# Fitting a minibinder to a DUF1579 domain-containing protein

This site asks a binder to handle several kinds of chemistry at once. Methionine, phenylalanine and proline offer greasy surfaces to cover, while nearby charged side chains and backbone groups need new partners if they are to give up their water. The target is a DUF1579 domain-containing protein from Pseudomonadota, and the binder is a 91-residue minibinder.

Target sequence: MKVEPQEEHRWLEQLLGEWTITSEDSTGSGEDSQPWIENVRSMHRLWVVCEGEGIMPGGSPGQTLMTLGYNPETKRYLGTWVGSMMTHMWVYDGVIEDDGKTLALNCEGPDFENPGRTARYQDRITLIDANRRTLTARVQTENGDWKEMMSAEYRRR

Starting binder sequence: RKLEIYILRGSRILYAEADSDDPEVVGEAVKEKIRKKGRKPGSIFVFLNLGDNIAAFIETFPDKPFLTDEEIDRLAEKVKEMAKEFFERLK

Predicted structure:
């Protein structure tokens, strides 16, 4: 079976390339370490594979892997995220928002404030321009409000 | 045994360690780190990790230039309370 990429798959191609990632650590053993790097490659123009690496706070090596694709049958983006610092696999289900610039990726995971429960999270990829994007993570409270957990700026090398 | 402490605020991640299971030591480590490097307010995610055991909370502060010493002290007290419950759970 052959699947041709469509506009939604081509949107993901804007992520291709090598990126530096800023997430400040103002103290600790990693203070002078290089920023994290993410390399984004295409898997037959249907998926992007985002491989991150750097130094964790505390000095040990770290790695991340994000995969993103689009399913024309559901009309939704999908993918996964895993990192060397945790054992939970994040499974994405998302859409591009009306501005055409933000891919909102819904997922679920452990509720760290209430062990044994799950919480709803969202990772948001926002294109700023050809050389800049952000990743923002937020968690949803029980009343439906969102709290931002972290954000990072990606700059194309 | 070393307790790892992560403090997430917007685009910043602060890191501290405590080699004690005393909640007071943990709270003081967080307070010291924020006083030196982390007075920017907003939503603050505090995350304790000991081996594969995790505890966390999120505190939201008003939009303003910097956290006050009172706000930092209150945050440290909440960290102490969380750490106390966390260490009791691990016994």
């Amino acid at each position: 079976m052959k699947v041709e990429p469509q506009e939604e798959h081509r949107w993901l191609e804007q992520l291709l390339g090598e990126w530096t990632i800023t997430s400040e650590d103002s103290t600790g053993s990693g203070e002078d370490s290089q920023p994290w790097i993410e390399n984004v490659r295409s898997m037959h123009r249907l998926w992007v594979v985002c491989e991150g690496e750097g130094i964790m706070p505390g000095g040990s090596p770290g790695q991340t892997l994000m995969t993103l694709g689009y399913n024309p049958e559901t009309k939704r983006y999908l993918g996964t995220w895993v990192g060397s610092m945790m054992t939970h696999m994040w499974v994405y289900d998302g859409v591009i928002e009306d501005d055409g610039k933000t891919l909102a990726l819904n997922c679920e995971g452990p509720d760290f404030e209430n062990p044994g429960r799950t919480a709803r999270y969202q990772d948001r990829i926002t294109l700023i321009d050809a050389n800049r994007r952000t990743l923002t993570a937020r968690v949803q409270t029980e009343n439906g409000d969102w709290k931002e957990m972290m954000s990072a700026e990606y700059r194309r090398r | 045994r070393k307790l790892e402490i992560y403090i997430l605020r917007g685009s910043r991640i602060l890191y501290a360690e405590a080699d004690s299971d005393d909640p007071e030591v943990v709270g003081e480590a967080v307070k010291e780190k924020i006083r030196k490097k982390g007075r920017k307010p907003g939503s603050i995610f505090v995350f304790l990790n000991l081996g594969d055991n995790i505890a966390a909370f999120i505190e939201t502060f008003p939009d303003k230039p910097f956290l006050t010493d009172e706000e930092i002290d209150r945050l440290a007290e909440k960290v102490k309370e969380m750490a106390k419950e966390f260490f009791e759970r691990l016994k």

All structures and binding changes described here are computational predictions, not experimental observations. Each round compares one binder substitution with the template, meaning the best design so far.

## Round 1: Tyr6→Gln

With Tyr6→Gln on the binder, predicted affinity decreases relative to the template. Tyr6, in the binder's first strand, rests against the target's Pro57, whereas the glutamine variant cannot be placed reliably. Aromatic rings stack well on proline, and a flexible amide is probably a poor replacement. Tyr6 stays.

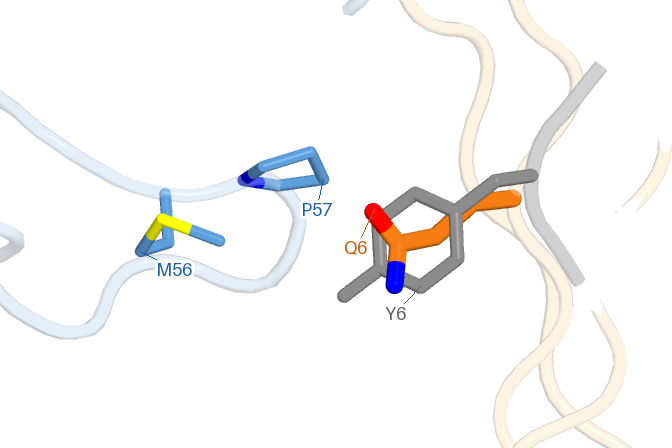
Tyr6→Gln, with the old side chain in gray, the new one in orange, and target residues Met56 and Pro57 in blue. Here and below, any dashes link polar atoms that lie close in one sampled model; only those that persist from model to model count as bonds in the text.

## Round 2: Ser43→Asn

Ser43→Asn brings a predicted gain in complex formation. Serine, in the third strand, only grazes the target's Glu148. Asparagine hydrogen-bonds to that residue's backbone, plausibly because it reaches farther. Elsewhere, binder Arg12 meets target Thr27, and binder Thr60 hydrogen-bonds to target Lys147. This variant becomes the template.

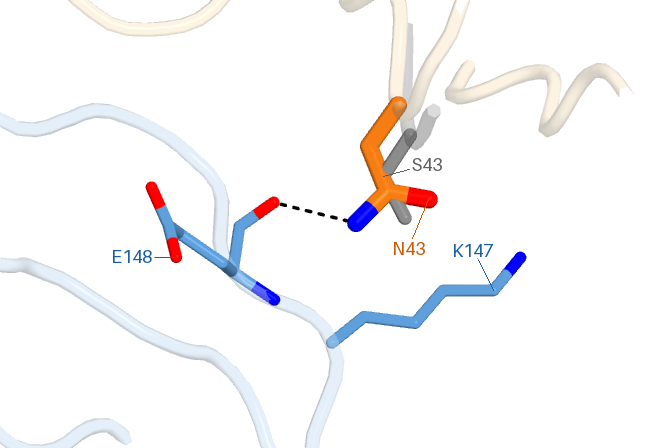
Ser43→Asn beside target Lys147 and Glu148.

## Round 3: Tyr15→Ile

For the Tyr15→Ile variant, computed affinity falls sharply. The second-strand tyrosine covers Pro57 and Gly58 in a target loop, and with isoleucine no dependable binding arrangement emerges. A branched hydrocarbon apparently cannot stand in for a flat ring, so the template is unchanged.

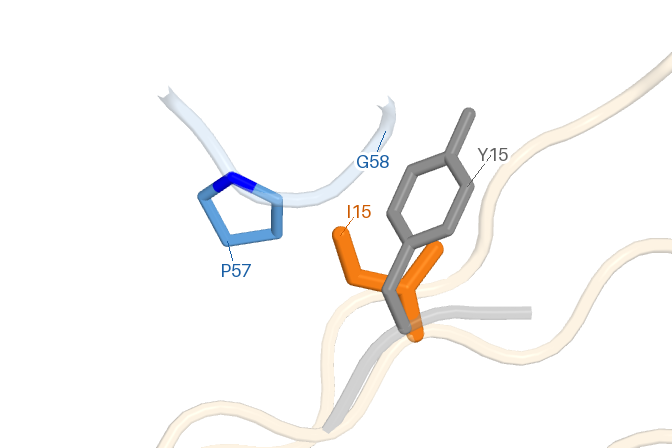
Tyr15→Ile, laid onto the template's pose, with target Pro57 and Gly58.

## Round 4: Ser11→Asn

Modelled binding after Ser11→Asn is on par with the template's. This loop serine lightly brushes target Ser23, Glu24 and Ser151. Asparagine settles against Glu24, but the binder shifts and its Arg12 leaves target Thr27. These changes may offset each other, and Ser11 is retained.

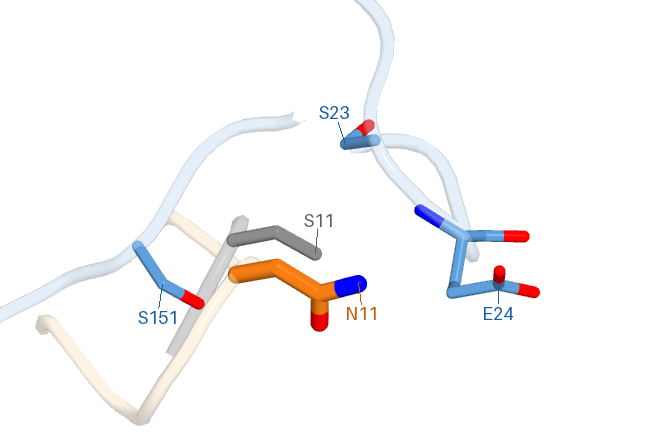
Ser11→Asn near target Ser23, Glu24 and Ser151.

## Round 5: Ile58→Lys

The Ile58→Lys variant is expected to bind about as tightly as the template. Lysine preserves this fourth-strand position's backbone hydrogen bond to target Glu113, adds a salt bridge to it, and lies against target Lys147. Binder Phe45 also reaches target Val139, but the Arg12 and Thr60 contacts from round 2 disappear. Those losses, or the neighboring positive charge, may cancel the salt bridge's benefit. Isoleucine stays.

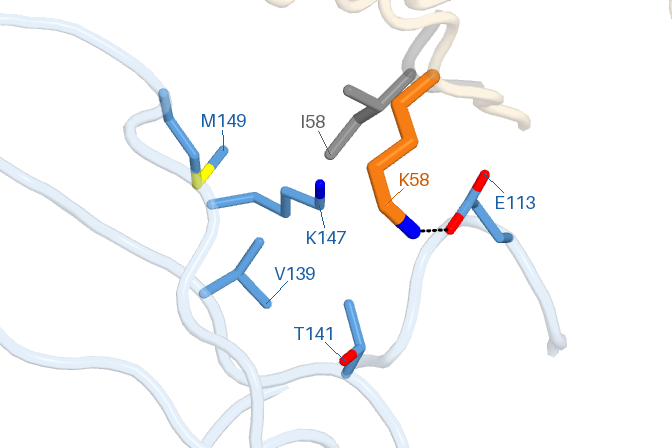
Ile58→Lys among target Glu113, Val139, Lys147 and Met149.

## Round 6: Gly10→Leu

With Gly10→Leu, predicted affinity decreases greatly. Gly10 sits in a binder loop, its backbone hydrogen-bonded to that of target Ser151, while the leucine variant's placement is uncertain. Glycine allows close approach and unusual backbone angles, either of which may matter here. The template keeps it.

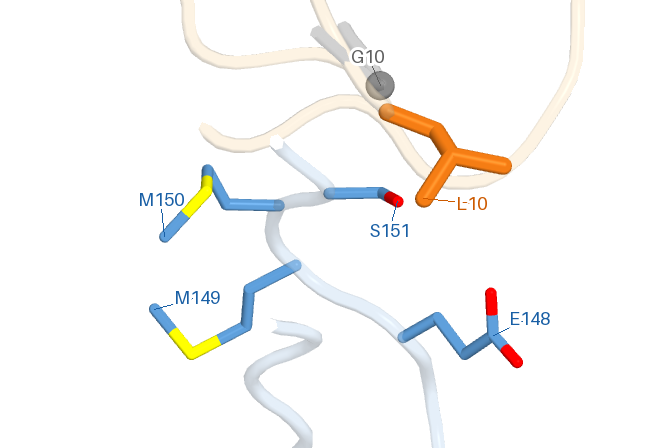
Gly10→Leu alongside target residues Glu148 through Ser151.

## Round 7: Tyr6→Glu

Tyr6→Glu brings a large predicted loss in binding. The template's ring contact with target Pro57 gives way to a complex that cannot be modelled with confidence. As with glutamine, the aromatic face is missing, and burying a charge would probably add a penalty. The substitution is dropped.

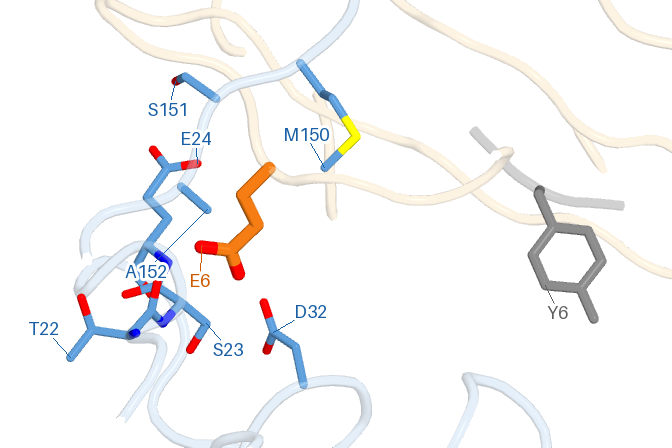
Tyr6→Glu, laid onto the template's pose, with target residues including Ser23, Glu24, Met150 and Ser151.

## Round 8: Tyr15→Asn

For Tyr15→Asn, computed affinity falls far below the template's. The variant has no trustworthy position on the target. Short, polar asparagine seems ill suited to covering target Pro57 and Gly58 as tyrosine does, and it is set aside.

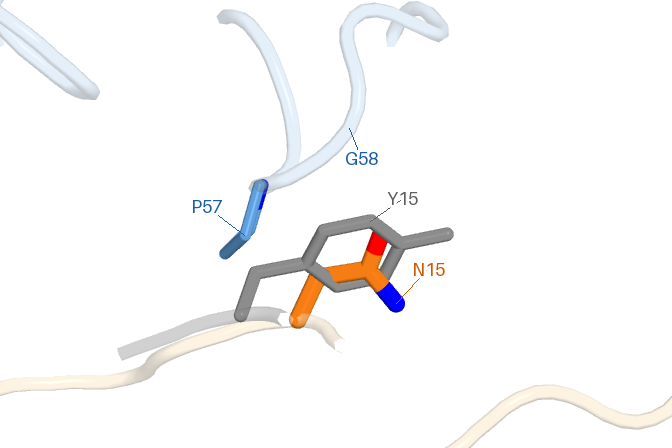
Tyr15→Asn with target Pro57 and Gly58.

## Round 9: Tyr15→Met

Modelled binding after Tyr15→Met is much worse than the template's, and the bound geometry is again uncertain. Methionine is hydrophobic and adaptable, so this result, together with isoleucine and asparagine, suggests that target Pro57 and Gly58 favor a broad, rigid face. Tyr15 remains.

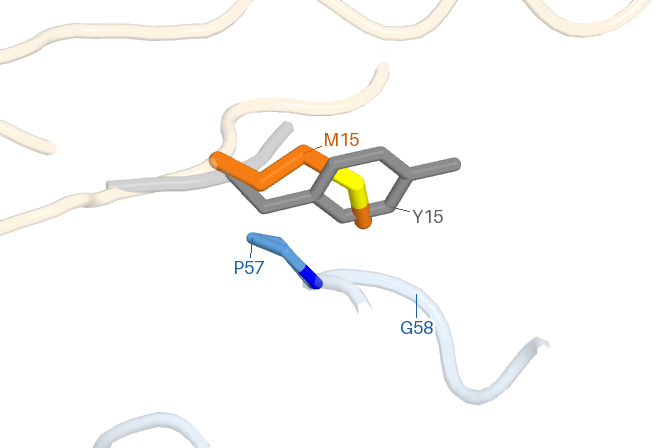
Tyr15→Met with target Pro57 and Gly58.

## Round 10: Ala56→Phe

The Ala56→Phe variant is predicted to bind less tightly than the template. Both side chains, projecting from the fourth strand, lie against target Phe112, so the contacts alone do not explain the loss. The ring may crowd a space that suits a methyl group. Alanine is kept.

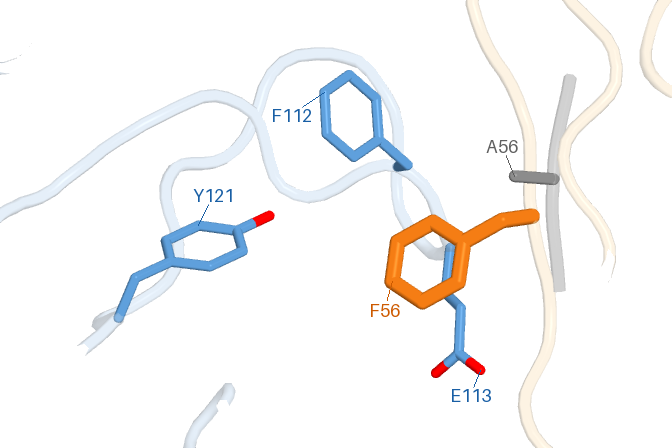
Ala56→Phe near target Phe112, Glu113 and Tyr121.

## Round 11: Ile58→Ser

With Ile58→Ser, predicted affinity increases. The backbone hydrogen bond to target Glu113 persists, and serine adds hydrogen bonds to both Glu113 and target Lys147. A small hydroxyl plausibly suits these opposite charges because it can both donate and accept.

Elsewhere, binder Arg12 trades target Thr27 for a salt bridge with Asp25. Binder Asn43 and Phe45 gain packing against target Lys147 and Val139, respectively, although binder Thr60 loses its bond to Lys147. Ser58 joins Asn43 in the template.

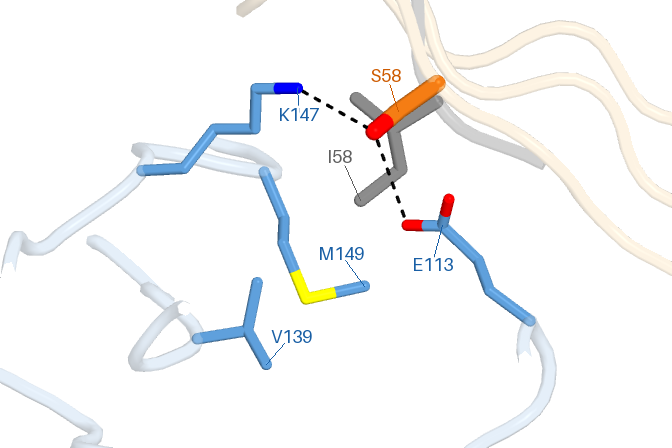
Ile58→Ser among target Glu113, Val139, Lys147 and Met149.

## Round 12: Arg12→Tyr

Arg12→Tyr makes little difference to predicted complex formation. In the second strand, tyrosine still leans on target Asp25 but gives up arginine's salt bridge. That charge pair may be worth little, as is common where water competes for the charges. Arg12 stays.

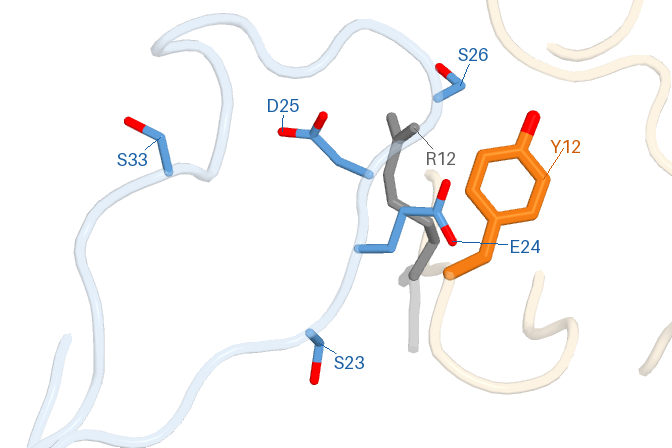
Arg12→Tyr beside target Ser23, Glu24, Asp25 and Ser26.

## Round 13: Tyr6→Trp

For Tyr6→Trp, computed affinity stays level. Tryptophan maintains the contact with target Pro57 and extends to Met56. Set beside glutamine and glutamate, this suggests that an aromatic face matters, while extra ring area adds little. The template retains tyrosine.

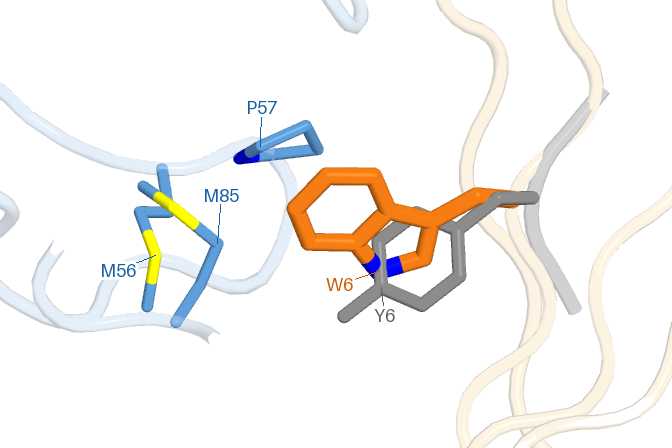
Tyr6→Trp with target Met56, Pro57 and Met85.

## Round 14: Phe57→Ala

Modelled binding after Phe57→Ala is better than the template's. Either residue at this fourth-strand position only skims target Glu113, so direct contacts offer no explanation. Binder Thr60 regains its hydrogen bond to target Lys147, hinting that the strand sits more comfortably without the ring. Ala57 is carried forward.

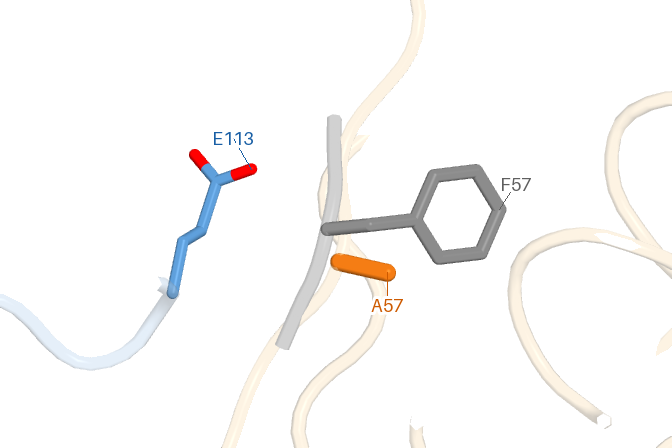
Phe57→Ala near target Glu113.

## Round 15: Gly10→Leu

On the updated template, Gly10→Leu is expected to weaken binding. This time the backbone hydrogen bond to target Ser151 survives, leucine contacts target Glu148, and binder Leu8 meets target Met150. Added contact evidently need not help, and strain in the loop could account for both leucine results. Glycine remains.

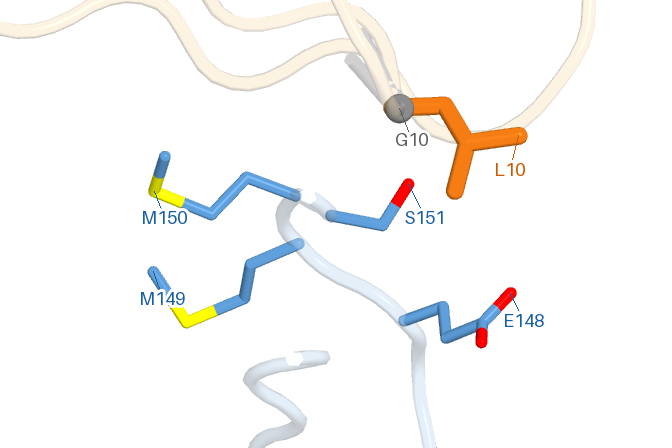
Gly10→Leu alongside target Glu148, Met149, Met150 and Ser151.

## Round 16: Thr60→Ser

With Thr60→Ser, predicted affinity roughly matches the template's. The fourth-strand threonine hydrogen-bonds to target Lys147, which serine hardly reaches. The bond thus appears dispensable, a reason for caution in crediting it with the gain in round 14. Thr60 is retained.

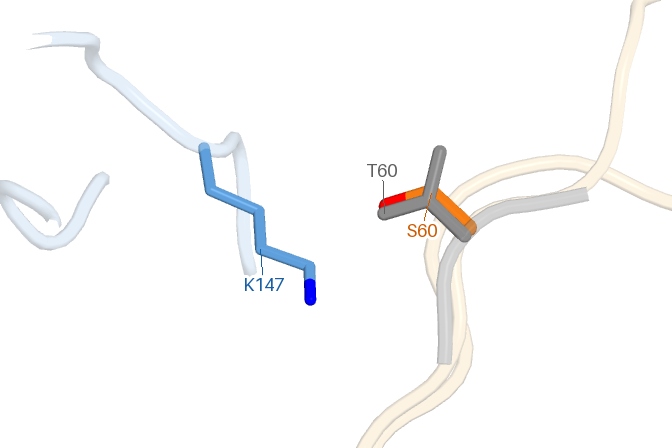
Thr60→Ser beside target Lys147.

## Round 17: Ser58→Lys

Ser58→Lys brings a large predicted loss in complex formation. Lysine forms a salt bridge with target Glu113 and lies against Lys147, but forfeits serine's hydrogen bonds to both, including the backbone bond. Binder Phe45 and Thr60 also lose contact with Lys147. Lysine ties with isoleucine in round 5, but here it displaces a polar network that is probably worth more. Serine stays.

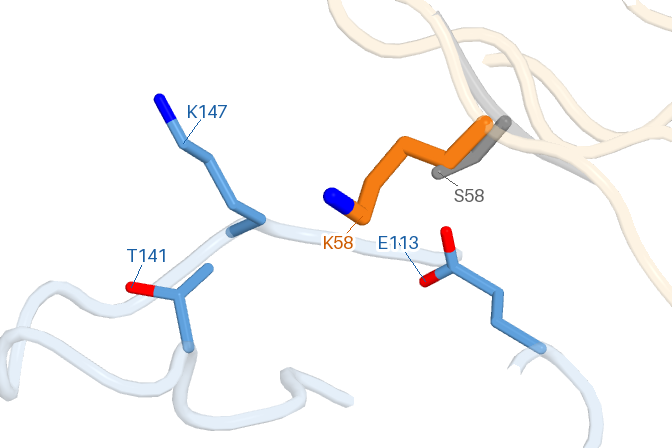
Ser58→Lys with target Glu113, Thr141 and Lys147.

## Round 18: Ala57→Gly

For Ala57→Gly, computed affinity falls. Contact with target Glu113 remains marginal, and binder Leu8 even gains packing against target Met150, so the contacts do not account for the drop. Glycine may make the strand too flexible. Ala57 is kept.

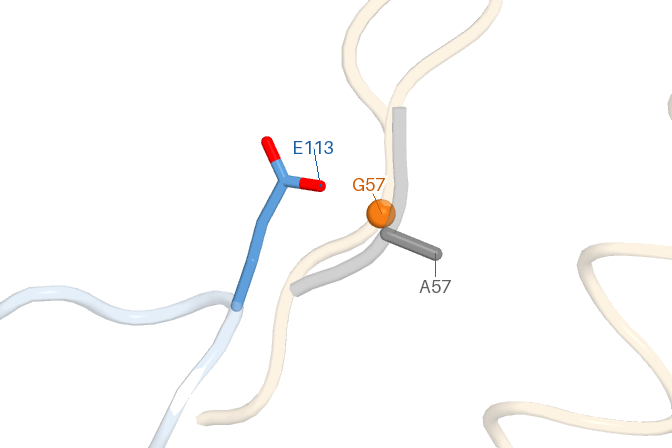
Ala57→Gly near target Glu113.

## The resulting design

The best design of the series combines Ser43→Asn, Ile58→Ser and Phe57→Ala. It ranks far above the start in predicted binding, and its interface is modelled with confidence.

Final binder sequence: RKLEIYILRGSRILYAEADSDDPEVVGEAVKEKIRKKGRKPGNIFVFLNLGDNIAAASETFPDKPFLTDEEIDRLAEKVKEMAKEFFERLK

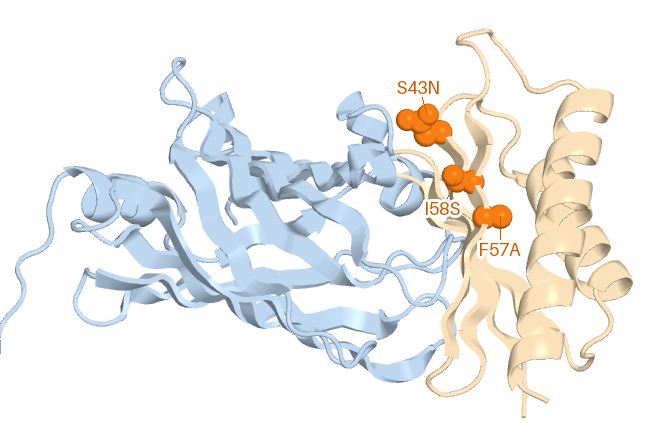
The whole final complex, with the target in pale blue, the binder in pale orange, and side chains that differ from the start as orange spheres.

## What this target wants from a binder

The predictions favor aromatic faces against target Pro57: tyrosine or tryptophan at binder position 6, and tyrosine at 15. Binder Phe45, Phe47, Ile54 and Ala56 together cover the target's hydrophobic Phe112, Val139 and Met149. Of these binder positions, only 56 is varied, and alanine outranks phenylalanine there.

At the polar contacts, the predictions favor compact hydrogen-bonding residues: Asn43 for the backbone of target Glu148, Ser58 for target Glu113 and Lys147, and Gly10 for backbone pairing with target Ser151. Binder position 57 does best with alanine, while 11, 12 and 60 tolerate the single alternative tried at each.

The binder substitutions to avoid are nonaromatic residues at 6 or 15, bulk at 10 or 56, phenylalanine or glycine at 57, and lysine in place of Ser58.